# Nanobody changes against a STAS/SEC14 domain-containing protein

This site on a STAS/SEC14 domain-containing protein from Pseudomonadota mixes acidic loops with nonpolar side chains on a strand and a helix. A binder has to cover the greasy surface while replacing the hydrogen bonds that nearby polar groups would otherwise make with water.

Target sequence: MGHTVFLSDCGRFVGCRVHEDVTIERARRFTEDTVAFGKARRITLFLYDVRGARNIETVFHNYRFANEDMARLNVNRAGSVAVVTDPDDHSHDFVETAVRNAGYDVRMFGDYDSAVCWLLTRQRPALGAQQ

Starting nanobody: QVQLQESGGGLEQAGDSLRLSCAASGLTSSTYSSGWFRQAPGKEREFVAYISSSGSSTYYTNSVKGRFTISRDNAKNTVYLQMNSLKPEDTAVYYCARARYGRLIRSEDNVDYWGQGTQVTVSS

Computed backbone of the complex, before any changes:
Amino acid sequence: MGHTVFLSDCGRFVGCRVHEDVTIERARRFTEDTVAFGKARRITLFLYDVRGARNIETVFHNYRFANEDMARLNVNRAGSVAVVTDPDDHSHDFVETAVRNAGYDVRMFGDYDSAVCWLLTRQRPALGAQQ
Amino acid sequence: QVQLQESGGGLEQAGDSLRLSCAASGLTSSTYSSGWFRQAPGKEREFVAYISSSGSSTYYTNSVKGRFTISRDNAKNTVYLQMNSLKPEDTAVYYCARARYGRLIRSEDNVDYWGQGTQVTVSS
Repeated sequence: MGHTVFLSDCGRFVGCRVHEDVTIERARRFTEDTVAFGKARRITLFLYDVRGARNIETVFHNYRFANEDMARLNVNRAGSVAVVTDPDDHSHDFVETAVRNAGYDVRMFGDYDSAVCWLLTRQRPALGAQQ
Repeated sequence: QVQLQESGGGLEQAGDSLRLSCAASGLTSSTYSSGWFRQAPGKEREFVAYISSSGSSTYYTNSVKGRFTISRDNAKNTVYLQMNSLKPEDTAVYYCARARYGRLIRSEDNVDYWGQGTQVTVSS
């Protein structure tokens, strides 16, 4: 089992717990599953928990993921993404930077509760004003 | 407005211990991550330690790992840095830092609020 997609207990965000080190093939798969799960529920807030999983993919493939795969997989640019990483794990920094530079609202956190707190501040795109 | 005040700095001998405190005022929420940075004379300010808003997650720069401990008391809105086995290379002005919404602090770019700094001097 490479990843687990879940609805948060509060019902306001979709989570994905990543169990294996990240390659571009695995990232495509867990992103597609997570986005589909959220779309079915009209949820635009996502949490990816990558604690214990390192990004072992090349810079080139991570760049392609951020700039090509996310659009192909219909990741919502108006949504928000929290990434939970071990604080000493720098292997996800490049892809997070590349995704942010591609125009997505993404932020990294060193613990789950902080990530949830931030996501819930994004819950309410103001009436008529999205992200 | 958020104001951070460090205290506890001073002159110590190598091998001794010192505890820094950082009290915050003006906060309406306790949802902040916290950290410590330091700046030695003639050098750029560098990351020392990070603690998550809940206190459950910490991270240290390699040169202090095992010697320094960051902690927090959310009831007092205060963050601590316990500095054991001090070395002359630890001599610096120490700044506490906070980031809104619990953002991970790895560098100055992640910091929303800075303290004024407290001097720590370690003699051999």

All structures and outcomes here are computed predictions, and none has been checked at the bench. Residues are numbered sequentially along each chain, not by an antibody scheme, and every change is in the binder.

## S56R

S56R scores about level with the starting design. In CDR2, S56 only grazes target D111, whereas arginine forms a salt bridge with target D113. Competition from water may leave that pairing worth little, and the change is not kept.

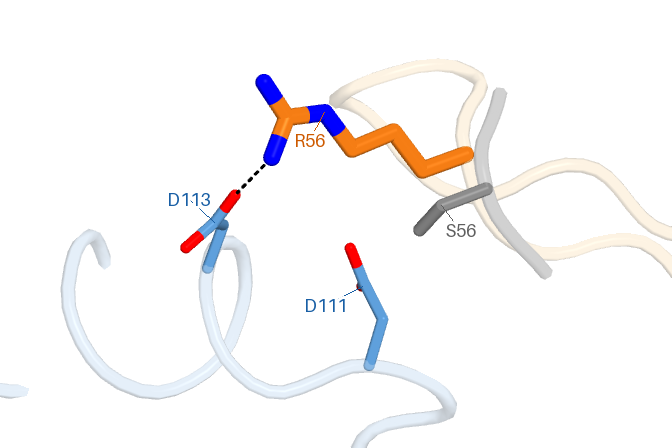
S56R near target D111 and D113, with the old side chain gray, the new one orange and target residues blue. Only one of the repeated predictions is pictured each time, with dashes for its possible hydrogen bonds; the text goes by what most predictions agree on, which may be fewer bonds.

## T31V

T31V leaves the ranking essentially unchanged. The CDR1 threonine brushes target C117, and valine makes no lasting contact, so that touch seems dispensable. The starting design stays.

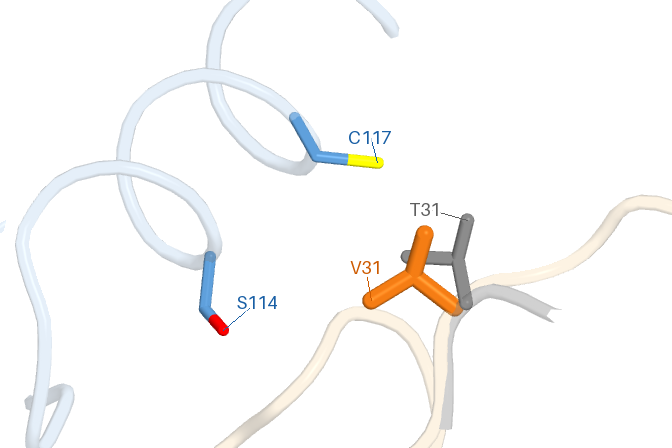
T31V beside target S114 and C117.

## S52Q and L104V

Together, S52Q and L104V underperform the starting design in silico. Originally, S52 in CDR2 rests against target D111, while L104 in CDR3 packs against target P87, M108 and F109 and shares a backbone hydrogen bond with M108. The variant cannot be placed reliably. Glutamine may crowd its spot or valine may fall short, and neither is kept.

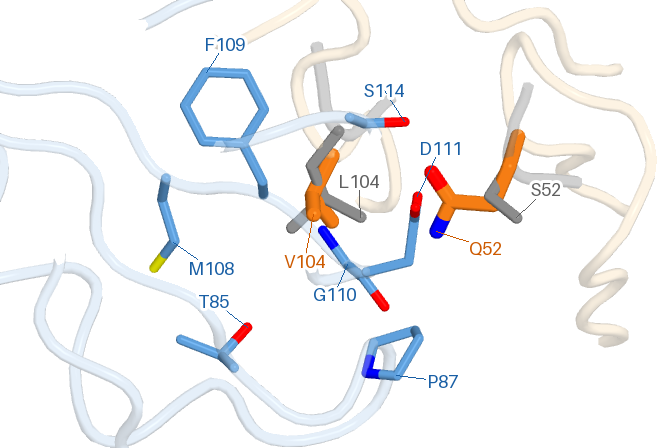
S52Q and L104V among target P87, M108, F109 and D111.

## I105N

I105N is a predicted loss and is dropped. This CDR3 isoleucine has no persistent target contact and the variant's placement is uncertain, so contacts do not explain the result. The nonpolar side chain might support the loop's shape.

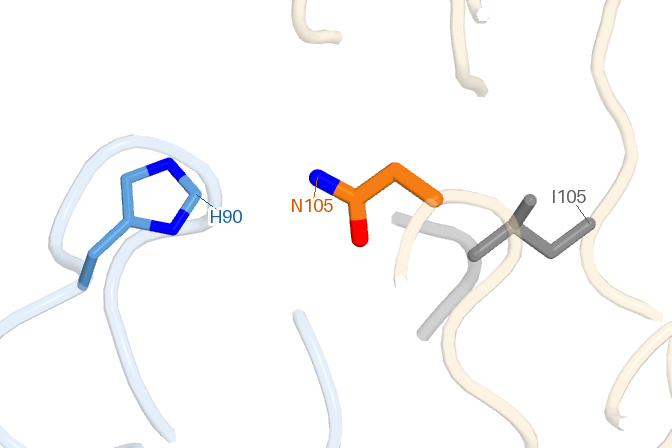
I105N near target H90, with the variant laid onto the earlier design's pose.

## L104Y

L104Y scores below the starting design. Leucine's fit against target P87, M108 and F109 gives way to an ill-defined complex. A larger, hydroxyl-bearing ring probably suits this nonpolar patch poorly and could disturb the backbone bond to M108. Leucine stays.

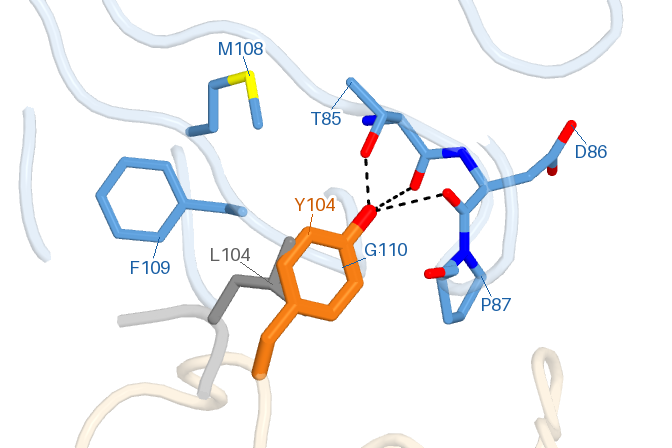
L104Y with target P87, M108 and F109.

## Y101W and R103V

The pair Y101W and R103V outperforms the starting design in silico and becomes the best design so far. In CDR3, Y101 lies against target W118 and T121, and the broader tryptophan also reaches C117. Binder R103 sits close to the likewise positive target R107, whereas valine packs against target F109. Added nonpolar contact and relief of repulsion are both plausible causes, and this design cannot separate them.

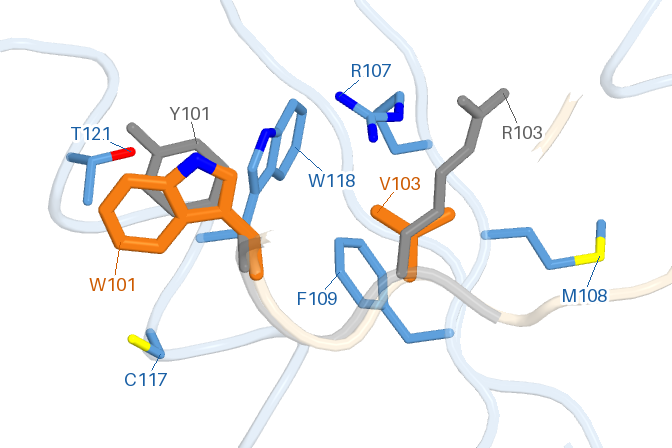
Y101W and R103V facing target R107, F109, C117, W118 and T121.

## L104P and R106G

Combining L104P with R106G brings a large predicted loss, and both are discarded. R106 in CDR3 hydrogen-bonds to target H90 and the backbone of P87 and D89, and forms a salt bridge with D93. Glycine has no side chain to do this, while proline constrains the backbone where L104 bonds to target M108. Either could explain why no dependable binding geometry emerges.

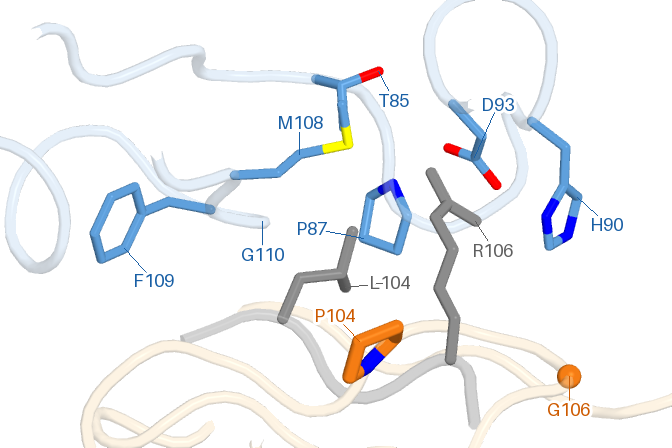
L104P and R106G, laid onto the earlier design's pose, near target P87, H90, D93 and M108.

## S53R and R106S

With S53R and R106S, the design ranks far worse and is set aside. S53 in CDR2 normally hydrogen-bonds to target S114, and the variant has no trustworthy pose. Arginine may be too bulky there, and serine at 106 is probably too short to reach the target loop and D93.

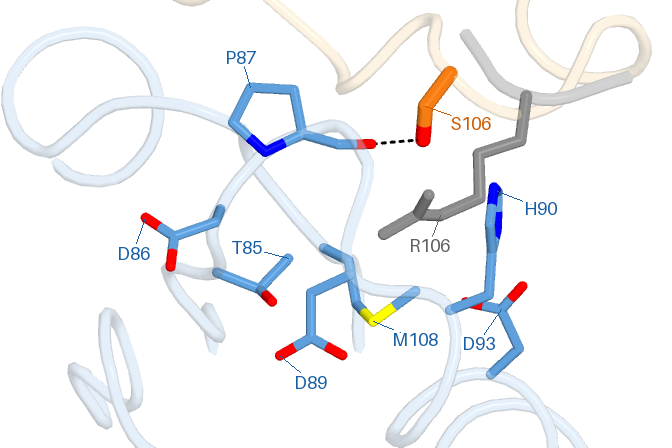
R106S with target P87, D89, H90 and D93.

## S57Y and Y59D

S57Y plus Y59D is predicted to impair binding severely. In CDR2, S57 hydrogen-bonds to the backbone of target G110, while Y59 covers target P87, D88 and H90 and hydrogen-bonds to H90. The new contacts are uncertain, but tyrosine could overfill the serine's space, and aspartate would bring negative charge to an acidic loop. Neither is retained.

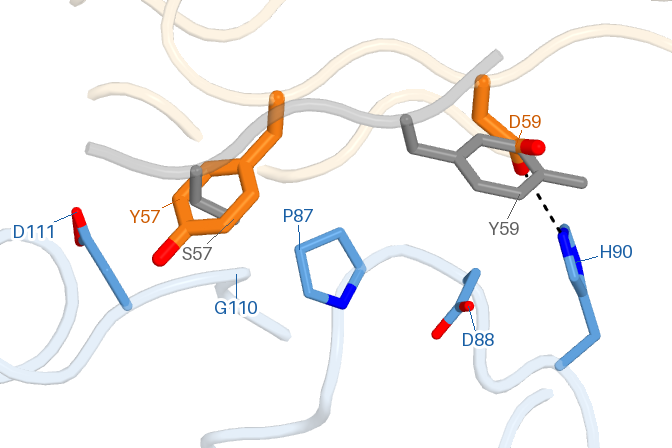
S57Y and Y59D beside target P87, D88, H90 and G110.

## T58W

T58W scores above the best design so far and is carried forward. Threonine and tryptophan alike only skim target P87 from this CDR2 position, so the contacts leave the gain unexplained.

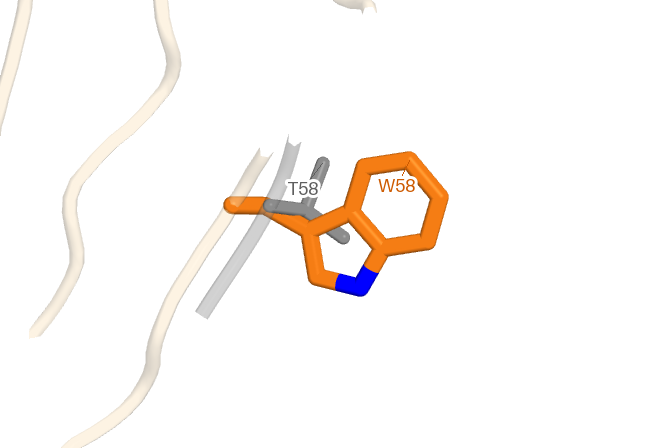
T58W, with no target residue close enough to be drawn.

## S54G

S54G gives a predicted gain and is adopted. Neither residue holds a contact with the target. Glycine may let the CDR2 turn adopt a more comfortable backbone shape.

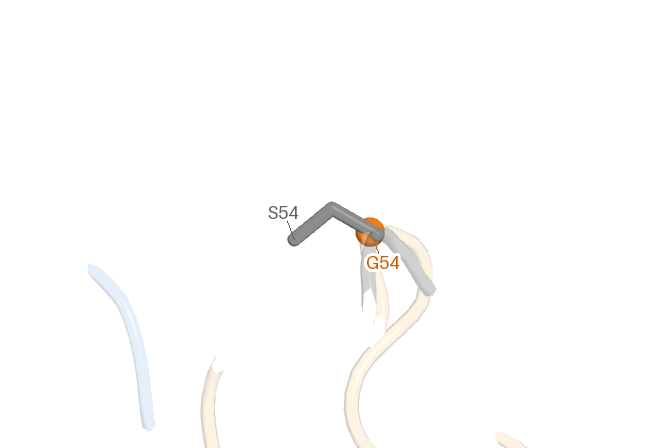
S54G, with no target residue within drawing distance.

## S33I and S56R

The design carrying S33I and S56R scores far below the best design so far and is not kept. S33 in CDR1 has no stable target contact, S56 lightly touches target D111, and the variant's docking is unresolved. Because S56R alone is neutral in the starting design, suspicion falls on S33I, although the background differs.

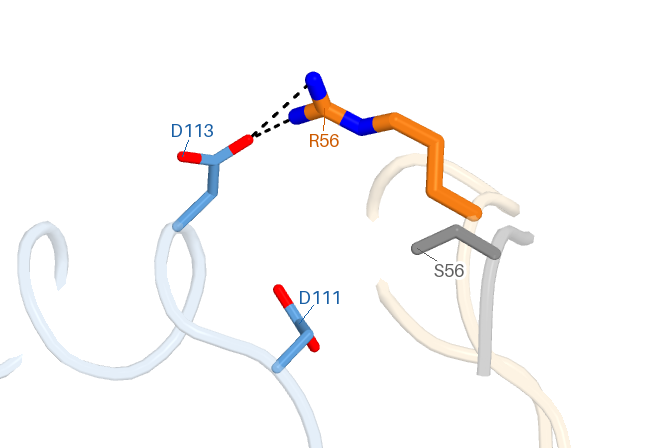
S56R near target D111 and D113.

## S30E and D109S

S30E and D109S together are predicted to improve binding, and both are kept. Binder positions 30 in CDR1 and 109 in CDR3 make no sustained target contact before or after. The pair relocates a negative charge, but the contacts do not reveal why it helps.

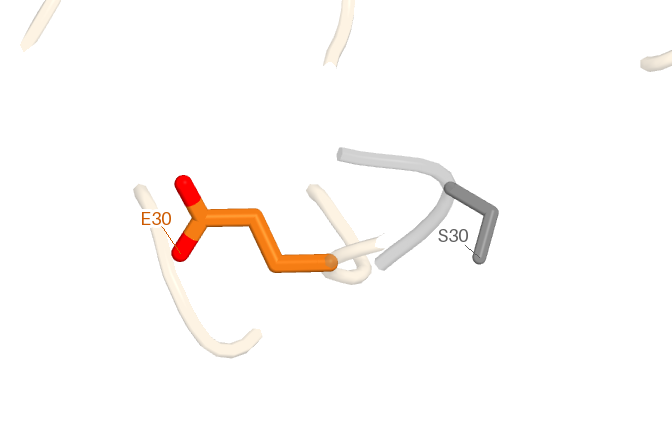
S30E, with the old binder laid onto the new pose and no target residue near enough to draw.

## S33I and W101Y

Pairing S33I with W101Y ranks far worse, so neither is adopted. W101 leans on target W118 and T121, and the variant lacks a credible pose. Tyrosine makes those same contacts in the starting design, which suggests that S33I is the greater problem.

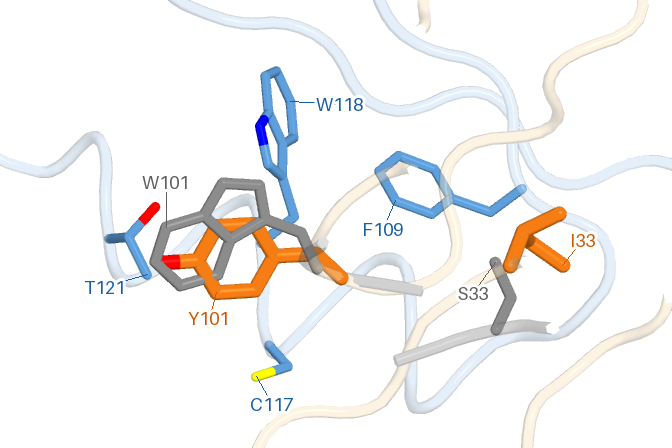
S33I and W101Y with target F109, C117, W118 and T121.

## S33I and S107D

S33I with S107D underperforms heavily in silico and is rejected. Neither binder position engages the target steadily before or after, yet the nanobody docks differently. Every design containing S33I fares badly, so isoleucine may disrupt packing among the binder's loops, though it is never tried alone.

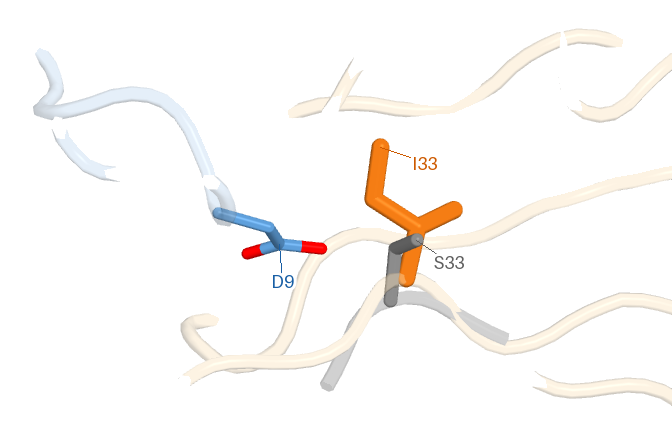
S33I and target D9, with the old binder laid onto the new pose.

## Y50V

Y50V produces a large predicted loss. The CDR2 tyrosine presses against target P87, and with valine the complex is poorly defined. The shorter side chain probably cannot replace the ring's packing against proline, so Y50 stays.

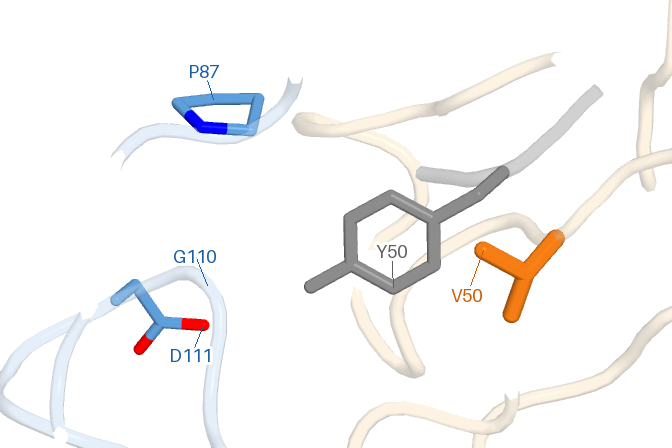
Y50V near target P87, G110 and D111.

## Y59R

Y59R ranks far worse than the best design so far and is dropped. Tyrosine lies against target P87, D88 and H90. Arginine still touches P87 and H90, and adds hydrogen bonds to the backbone of P87 and D89 and a salt bridge with D93. Meanwhile, binder R106 loses its hydrogen bonds to P87, D89 and H90 and turns to target E96 and T97. The new arginine appears to displace R106, so attractive new contacts come at a neighbor's expense.

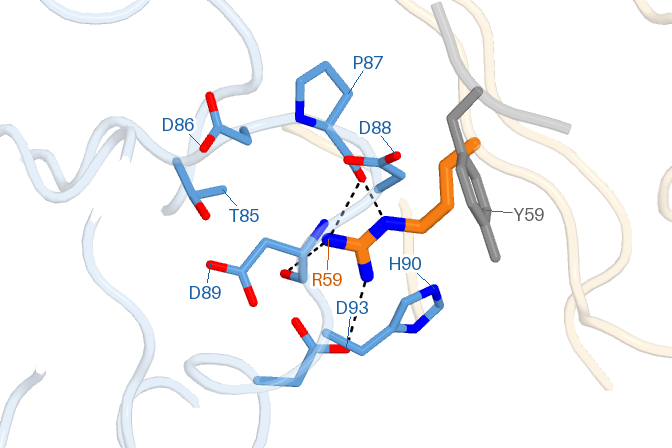
Y59R among target P87, D88, D89, H90 and D93.

## The design with S30E, S54G, T58W, Y101W, R103V and D109S

The overall best design carries these changes and ranks far better than the start, with moderate confidence in its predicted interface.

Final sequence: QVQLQESGGGLEQAGDSLRLSCAASGLTSETYSSGWFRQAPGKEREFVAYISSGGSSWYYTNSVKGRFTISRDNAKNTVYLQMNSLKPEDTAVYYCARARWGVLIRSESNVDYWGQGTQVTVSS

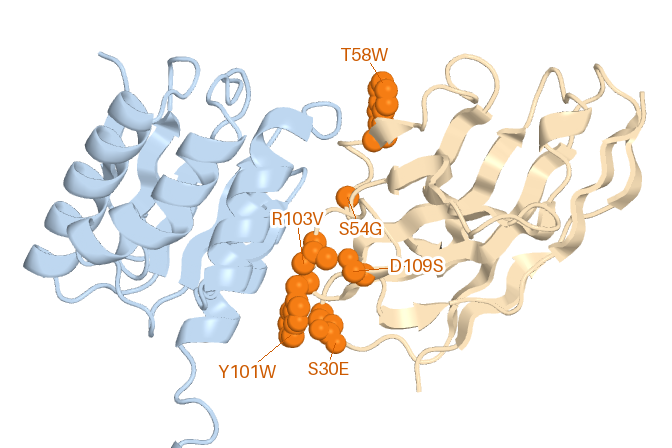
The whole final complex, with the target pale blue, the binder pale orange and side chains that differ from the start as orange spheres.

## What this target wants from a binder

In CDR3, the predictions favor leucine at 104 against target P87, M108 and F109, and arginine at 106 to engage the target's loop backbone, H90 and D93. The support for R106 comes from paired changes and its apparent displacement. Binder W101 and V103 are favored as a pair, placing a large aromatic on target W118 and T121 and a small uncharged group on F109.

In CDR2, they favor tyrosines at 50 and 59 around target P87. Small polar serines at 52, 53 and 57 meet target D111, S114 and G110, although none is changed alone. W58, G54 and the E30/S109 pair help without a clear contact explanation.

The predictions argue against removing those tyrosine rings, resizing L104, putting asparagine at binder position 105, or adding an arginine that competes with R106. Isoleucine at binder position 33 and positive charge beside target R107 are probably also best avoided.